# Fitting a minibinder to the surface of UgpC

The surface this binder covers mixes aromatic rings and other nonpolar side chains with charged groups, spread over helices, strands and loops. It belongs to UgpC, the ATP-binding protein of a bacterial sn-glycerol-3-phosphate ABC transporter.

Target sequence: MATLSLQHIDKIYDNNVQAVFDFNLEVKDGELIVLVGPSGCGKSTTLRMVAGLEDISNGKLLLDGKDITQAPAKDRDMAMVFQNYALYGHMTVYENMAFSLTMRNEDPNVIHKKVLAAAEILNLTTQLNKKPSQLSGGQRQRVAMGRSIVRTPKVFLFDEPLSNLDAKLRGSTRREILLLHKRLKATMLYVTHDQTEALTLADRIVCMSMGHVQQVGTPLELYDTPANLFVAGFIGLPPMNFFDVNVNKGRLEGKGFAISLSDNDKKTLKNYEGKTIVLGVRPENVILGNDVGIKVTLNENLGMNTLVHGNIEGGTKITGKIRGWCDYKAGDNIKVSFDRMHFFDKETTNAIRGEVK

The 91-residue minibinder meets it mainly through helices 3 and 4.

Starting binder: EIKNLLKEMEKKPEEEQKEIFDEVLEMAKEYIKKDKEKALEFIYILMKLFKKHQKWFEKKYGGKFDADSLEYYLLYQFNKGDSDLDLKKFL

The two are predicted to dock like this:
């Protein structure tokens, strides 16, 4: 059982470059939190500060209500889960999993019980006498997880654990991490630049950019109610379509199209009459209809859905994810409508919402 | 091969073994970019030396590292391929 509280955390390096700005997060016992964002956004720096591998410049870090801000890494009761290539090749699976406990001088009988228990969880019981070179990539990953599980830490830390894996192994390992979390119900912090990992693994996501938290919420909240333009563009595949549009008496007027607003959207945009905003439309919300003309440039059939890439009159690009098999060709003209729209302030980039939060 | 290296190091005077730690640390850092298997062998040697002289090394680093946290630090460096983090920063 472990709760974690990050309060006004800053990281300022010796060259006065600030990497993390006023990071606040309350982590409940058993939560899997994913920090996501582009390279250099502060996610790895934040994880290192939690681990005690990087000093905290300002703010407080509490573990189960105890201030550990200045505690060395050894006193934090945390374990970083390493990738499969961090296994000692001359040692067996058993010896690799036991290594940390051996270094603590734990009783060999206790070590044996802990290694066997971890091996059962990880389905490695028949592999204990093998060396890493005798294992598949997936088996080596499970051994690496076993090295952390045998220590029974309060918090598990994952720093881009899938970044070195090929696409096939990445998916299966992600599922194993998810299943492990569900079984252990342990508190976990997970850092990645990959939104698929964030959307599928997280209880809550911390989306970061340029050292700042952009939004904290469930995968559904970040997807369905993105707080700003950055989150809206970062979460979702394919990415959300964005258009500059002018609000004009119940209509949105863009380059090469105009659409009528619903009564609810009119209320949301009441203070934006005559102004330019950013309209966001997710590809799956581009449906066949009569509102916007598109000249198709590329058609990608995915089976149950077709990705249609095209240009609106005037050259603006758009991607739609249309249900079913569509046999459009480059140069074809189709018409679409938008069944869900997002609105963003052009200046602040913040989502424009009426009463939703 | 690694077992033979450890046996030869254990034959050396205790003070010399402590000084060899720094040399092996630099070799581990060097090999992270060149040969990851060799780098892990050096990390293993560092862990064995640290364990053998644990009280001395804990005092040297101001009590910031035990064997577990040292291994974490070394494997974190290994995993990132980055040698910028220095054990002395935690003194």
């Amino acid at each position: 059982m472990a709760t974690l509280s990050l309060q006004h955390i800053d990281k300022i390096y010796d060259n006065n470059v600030q990497a993390v700005f006023d990071f606040n997060l309350e982590v409940k016992d058993g939560e899997l939190i994913v920090l996501v964002g582009p390279s250099g956004c502060g996610k790895s720096t934040t994880l290192r500060m939690v681990a005690g591998l990087e000093d905290i410049s300002n703010g407080k870090l509490l573990l189960d209500g105890k201030d550990i801000t200045q505690a060395p890494a050894k006193d934090r009761d945390m374990a970083m889960v390493f990738q499969n290539y961090a296994l000692y090749g001359h040692m067996t699976v058993y010896e690799n999993m036991a290594f940390s406990l051996t270094m603590r001088n734990e009783d060999p009988n206790v070590i044996h019980k802990k290694v066997l228990a971890a091996a059962e969880i990880l389905n490695l019981t028949t592999q204990l006498n093998k060396k890493p070179s005798q294992l598949s990539g997936g088996q080596r990953q499970r051994v690496a997880m076993g090295r952390s599980i045998v220590r029974t830490p309060k918090v598990f830390l994952f720093d881009e654990p899938l970044s070195n894996l090929d696409a096939k192994l990445r998916g299966s390992t992600r599922r194993e991490i998810l299943l492990l979390h569900k079984r252990l119900k342990a508190t976990m912090l997970y850092v990645t630049h990959d939104q698929t990992e964030a959307l599928t693994l997280a209880d809550r996501i911390v989306c970061m950019s340029m050292g700042h938290v952009q939004q904290v919420g469930t995968p559904l909240e970040l997807y369905d109610t993105p707080a700003n333009l950055f989150v809206a563009g970062f979460i979702g595949l394919p990415p959300m379509n964005f258009f500059d549009v002018n609000v004009n008496k119940g209509r949105l007027e863009g380059k090469g199209f105009a659409i009528s607003l619903s009564d609810n959207d009119k209320k949301t945009l009441k203070n934006y009459e005559g102004k330019t905003i950013v309209l966001g439309v997710r590809p799956e919300n581009v449906i066949l209809g009569n509102d916007v003309g598109i000249k198709v440039t590329l058609n990608e059939n995915l089976g149950m859905n077709t990705l249609v890439h095209g240009n609106i009159e005037g050259g603006t690009k758009i991607t739609g994810k249309i249900r079913g098999w569509c046999d459009y060709k480059a140069g074809d003209n189709i018409k679409v409508s938008f069944d869900r729209m997002h609105f963003f302030d052009k200046e602040t980039t913040n989502a424009i919402r009426g009463e939703v939060k | 091969e690694i077992k033979n290296l450890l046996k030869e190091m254990e034959k050396k005077p205790e003070e010399e073994q402590k000084e060899i730690f720094d040399e092996v640390l630099e070799m581990a850092k060097e090999y992270i970019k060149k040969d990851k298997e060799k780098a892990l062998e050096f990390i293993y040697i560092l862990m064995k030396l640290f364990k053998k002289h644990q009280k001395w090394f804990e005092k040297k680093y101001g009590g910031k590292f035990d064997a577990d946290s040292l291994e974490y630090y070394l494997l974190y460096q290994f995993n990132k391929g980055d040698s910028d983090l220095d054990l002395k920063k935690f003194l």

All structures and outcomes here are computed, and none is measured. Each step mutates the current lead, the best binder so far, and is judged against it.

## Helix 4 and its flanking loops

What does F90Y do in the binder's C-terminal loop? The modelled interaction stays about the same, and the starting design remains the current lead. Either ring rests against target L53, so the added hydroxyl seems to offer little at this nonpolar contact.

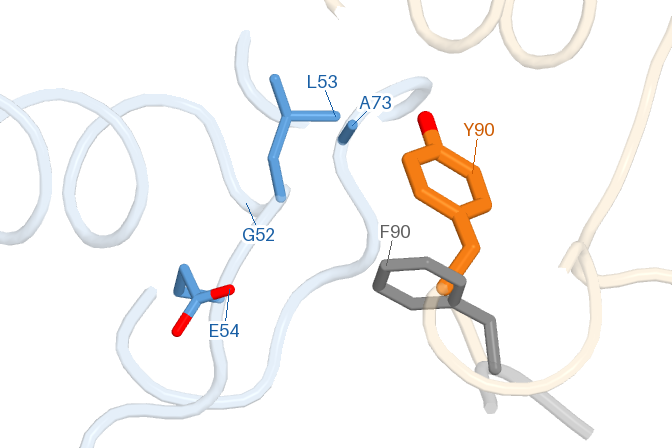
F90Y near target L53, E54 and A73, with the old side chain gray, the new one orange and target residues blue. In every panel, a dashed line is a polar contact in that particular model; the description keeps to bonds found in a majority of the models.

What follows from Y72D, on helix 4? The modelled interaction gets stronger, and this design becomes the current lead. The tyrosine lies against target A79, F82 and R151 and hydrogen-bonds to that arginine. Aspartate instead touches target M80 and forms a salt bridge with R151. A charge pair probably suits this site better than a bulky neutral ring does.

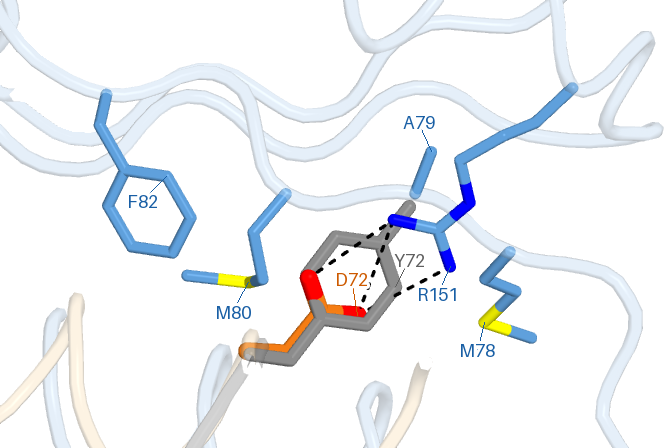
Y72D with target A79, M80, F82 and R151.

How does G63R+D66E fare in the loop before helix 4? The pair weakens the modelled interaction and is dropped. Position 63 only grazes target K74, before and after, while glutamate at 66 loses the aspartate's contact with that lysine. Binder D68 also loses its hydrogen bond to target S100. Replacing a flexible glycine or lengthening the acid could unsettle the loop, but their effects cannot be separated.

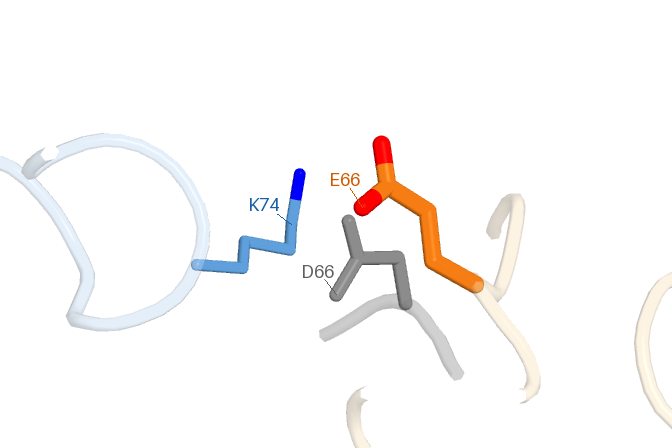
D66E beside target K74.

## Helix 4 and the target's charged residues

What happens with Y76D+K80R, farther along helix 4? The modelled interaction holds roughly level, so the current lead stands. Binder Y76 hydrogen-bonds to target R48 and D159. Its replacement loses those bonds, touches target L53 and F82, and brings a negative charge near D159. At 80, lysine's salt bridge to D159 gives way to an arginine beside target R48. With like charges now close together, the contacts do not explain why the pair is tolerated.

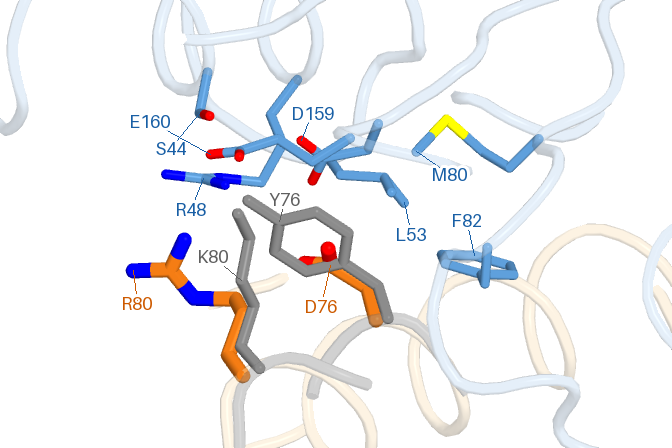
Y76D+K80R among target R48, L53, F82 and D159.

What does E71F do near the start of helix 4? It makes the modelled interaction weaker, and E71 stays. Glutamate hydrogen-bonds to target Y88, pairs with R147 and touches F99. Phenylalanine keeps only the F99 contact. Although the binder's backbone gains hydrogen bonds to target Y88, a ring apparently cannot make up for the acid's polar bonds.

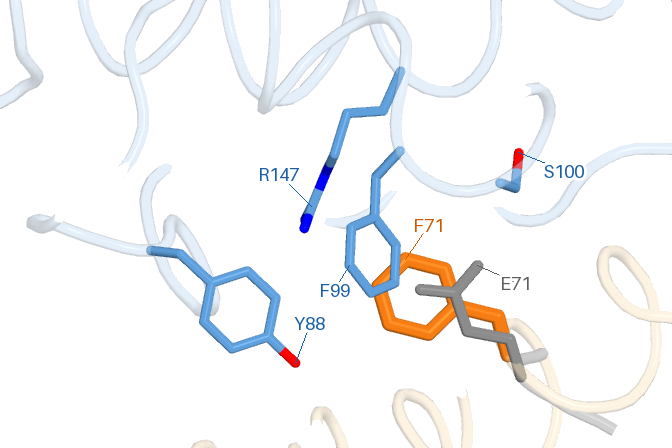
E71F with target Y88, F99, S100 and R147.

How does Y76D behave alone? There is little change in the modelled interaction, and the current lead keeps its tyrosine. Aspartate forms a salt bridge with target R48 but sits near the like-charged D159. Meanwhile, binder K80 loses its bridge to D159 and approaches R48. The electrostatic gains and costs may roughly cancel.

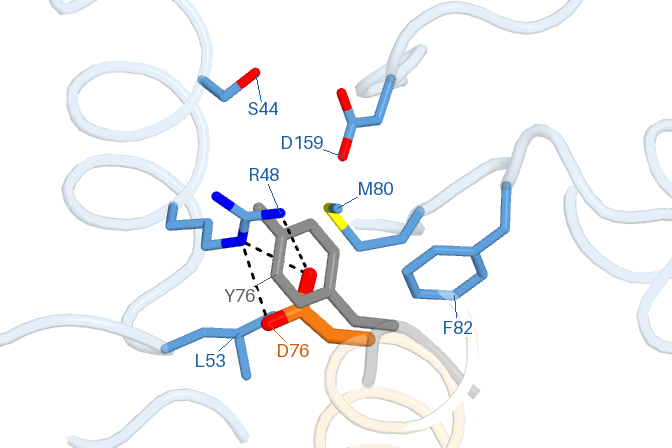
Y76D among target R48, L53, M80, F82 and D159.

And K80R by itself? The modelled interaction is essentially unchanged, and the mutation is not carried forward. Arginine makes the same salt bridge to target D159 as lysine, which suggests that either positive side chain serves.

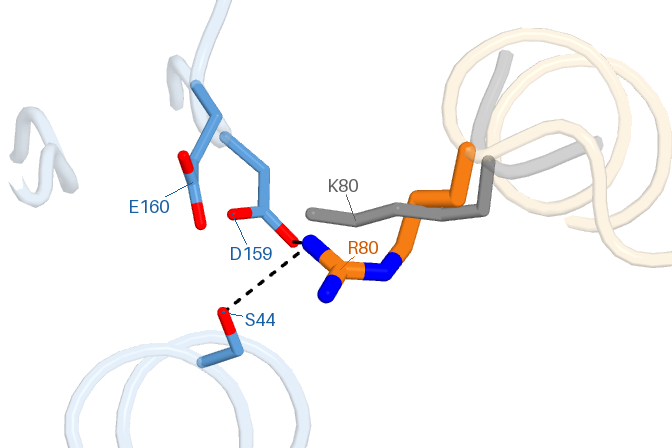
K80R near target S44, D159 and E160.

What comes of E71D+F90M, in helix 4 and the C-terminal loop? The modelled interaction gets much weaker, so neither mutation is kept. Yet aspartate retains the contacts with target Y88, F99 and R147, and methionine still meets target L53. Binder L40 loses its contact with target A86, but other contacts appear, leaving the size of the loss unexplained. A shorter acid might bond with poorer geometry, or the ring at 90 might matter.

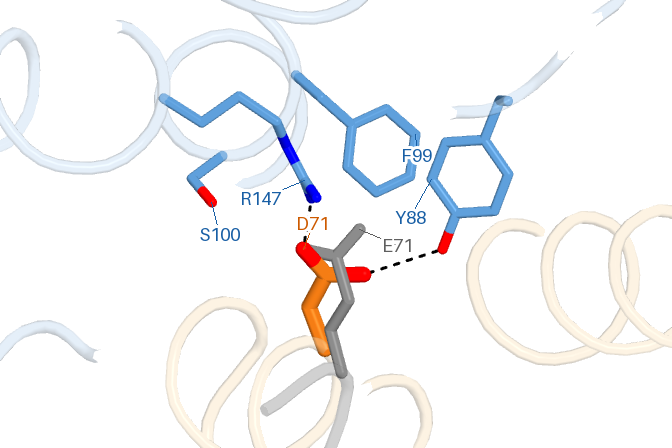
E71D with target Y88, F99, S100 and R147.

What is the effect of a larger ring on helix 4, through Y76W? The modelled interaction is about as strong as before, leaving the current lead in place. Tryptophan keeps the hydrogen bond to target D159, loses the one to R48, and trades contact with M80 for L53. Position 76 appears to accept quite different side chains.

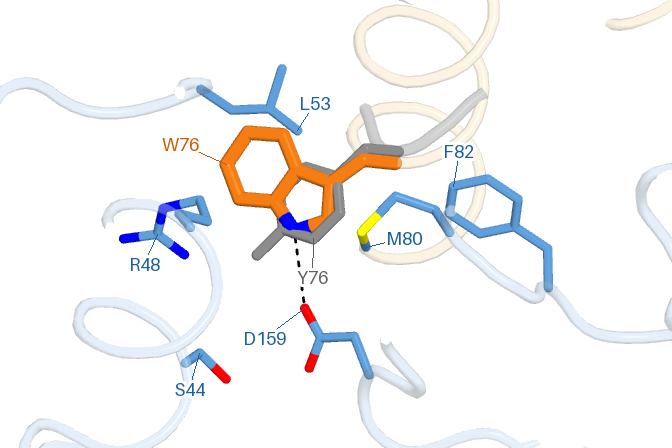
Y76W among target R48, L53, M80, F82 and D159.

## The target's aromatic loop

How does I2E+L75I fare, in helices 1 and 4? The result is a weaker modelled interaction, and both mutations are discarded. Binder I2 touches target H90, whereas glutamate finds no lasting partner. Isoleucine at 75 keeps leucine's contact with target F82 and adds A86. The cost could come from losing H90 or from putting a beta-branched residue in a helix, since neither mutation is tested alone.

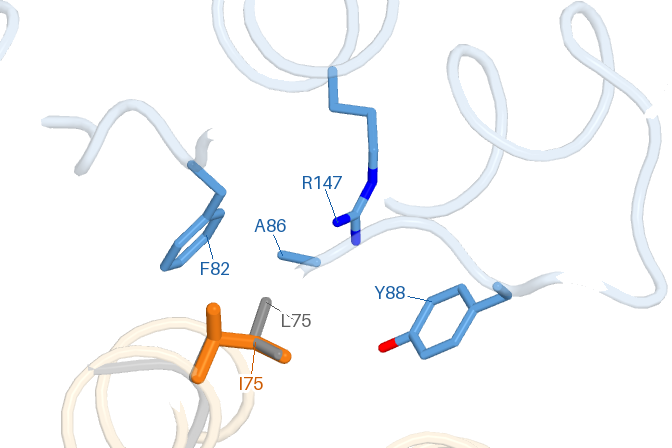
L75I with target F82, A86, Y88 and R147.

What about L40E+D66F, in helix 3 and the loop before helix 4? The modelled interaction weakens sharply, and the current lead is retained. Beforehand, binder L40 lies against target A86 and Y88, and binder D66 against target K74. The mutant cannot be placed reliably on the target, so its contacts are unknown. Putting a charge into a nonpolar contact and removing an acid beside a lysine are both plausible liabilities.

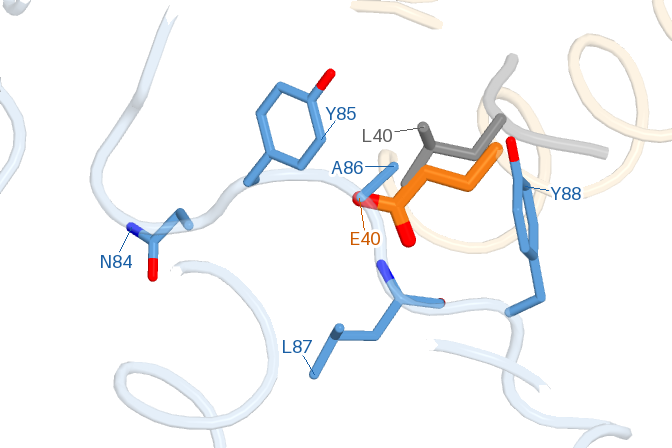
L40E with target Y85, A86, L87 and Y88.

What does Y76D+F78L do on helix 4? Together the mutations strengthen the modelled interaction, and both join Y72D in the current lead. Binder D76 again pairs with target R48, while binder K80 loses its bridge to target D159. Leucine at 78 keeps phenylalanine's contact with target Y85 but gives up A86. Binder N79 gains a hydrogen bond to Y85, and binder K89 a salt bridge to target D14. Because Y76D alone changes little, F78L makes the difference in this background, perhaps by letting the helix settle differently against the loop. Whether it helps without Y76D is untested.

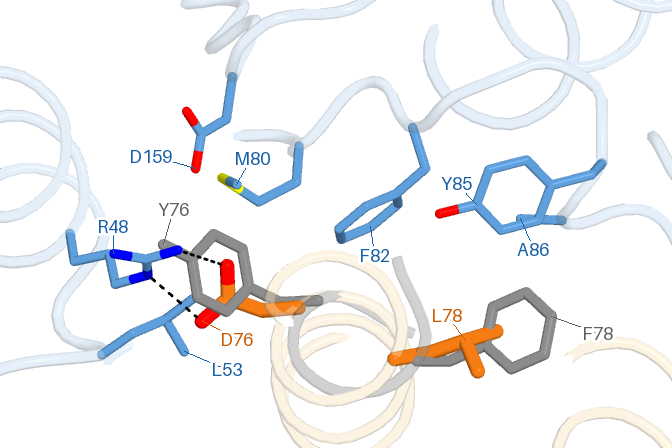
Y76D+F78L with target R48, F82, Y85, A86 and D159.

## Helix 3 and the patch around target K74

What results from I43S+S69Y, in helices 3 and 4? The modelled interaction becomes far weaker, and the pair is set aside. Binder I43 only brushes target Y88, and serine there makes no stable contact. At 69, tyrosine keeps target A73 but exchanges K74 for L53. Binder K36 and L78 both lose packing against target Y85, and binder D72 against target M80. These scattered losses suggest a shifted fit, which could come from added bulk at 69 or lost internal support at 43.

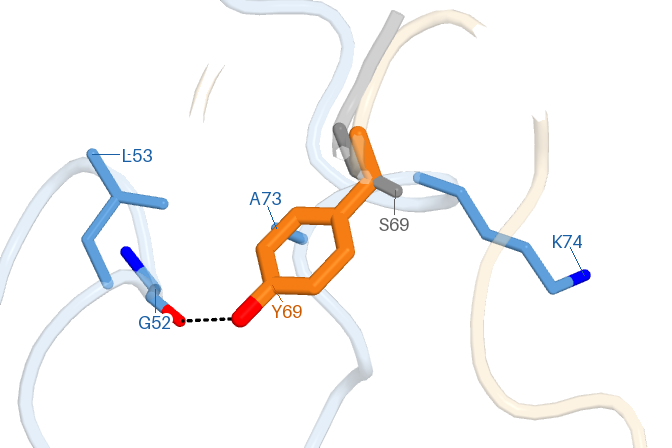
S69Y near target G52, L53, A73 and K74.

How does the binder respond to K36T+D66Q, in helix 3 and the loop before helix 4? A much weaker modelled interaction follows, so the current lead stays. Binder K36 leans on target Y85 and hydrogen-bonds to it, and the shorter threonine does neither. Glutamine at 66 still touches target K74 but carries no charge, and binder D68 loses its hydrogen bond to target S100. Either mutation, or both, could be responsible.

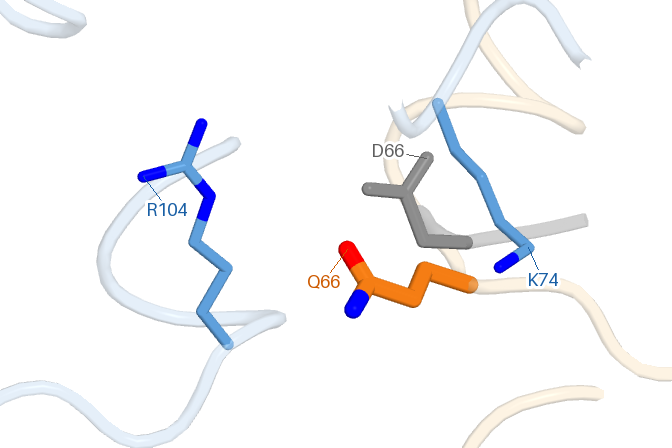
D66Q with target K74 and R104.

## The whole interface

The best design carries Y72D+Y76D+F78L. Its modelled interaction is stronger than the starting binder's, and its interface is predicted with moderate confidence.

Final binder: EIKNLLKEMEKKPEEEQKEIFDEVLEMAKEYIKKDKEKALEFIYILMKLFKKHQKWFEKKYGGKFDADSLEDYLLDQLNKGDSDLDLKKFL

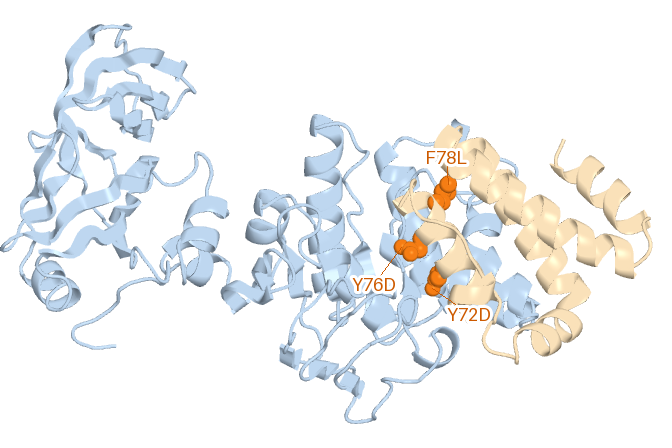
The final complex, with the target pale blue, the binder pale orange and the side chains changed by Y72D+Y76D+F78L as orange spheres.

The predictions favor an acidic face on helix 4, set against the target's arginines. Binder D68 pairs with target R104 and R151, binder E71 with target R147, and binder D72 with target R151. Single mutations support an acid over the aromatic residues compared at 71 and 72. Position 76 is more permissive, accepting tyrosine, tryptophan or aspartate, and the best combination joins aspartate there with leucine at 78. Lysine or arginine serves at 80, and phenylalanine or tyrosine at 90.

Helix 3 supplies much of the nonpolar contact. Binder L40, Y44 and M47 cover the target's surface around Y88, F99 and M103, while the long binder K36 reaches target Y85.

The predictions also favor keeping a small residue at 69, aspartate at 66 and the full length of glutamate at 71. They argue against acids at 2 and 40 and short polar residues at 36 and 43. These cautions all come from paired mutations, so each is less certain than the preference for acids at 71 and 72.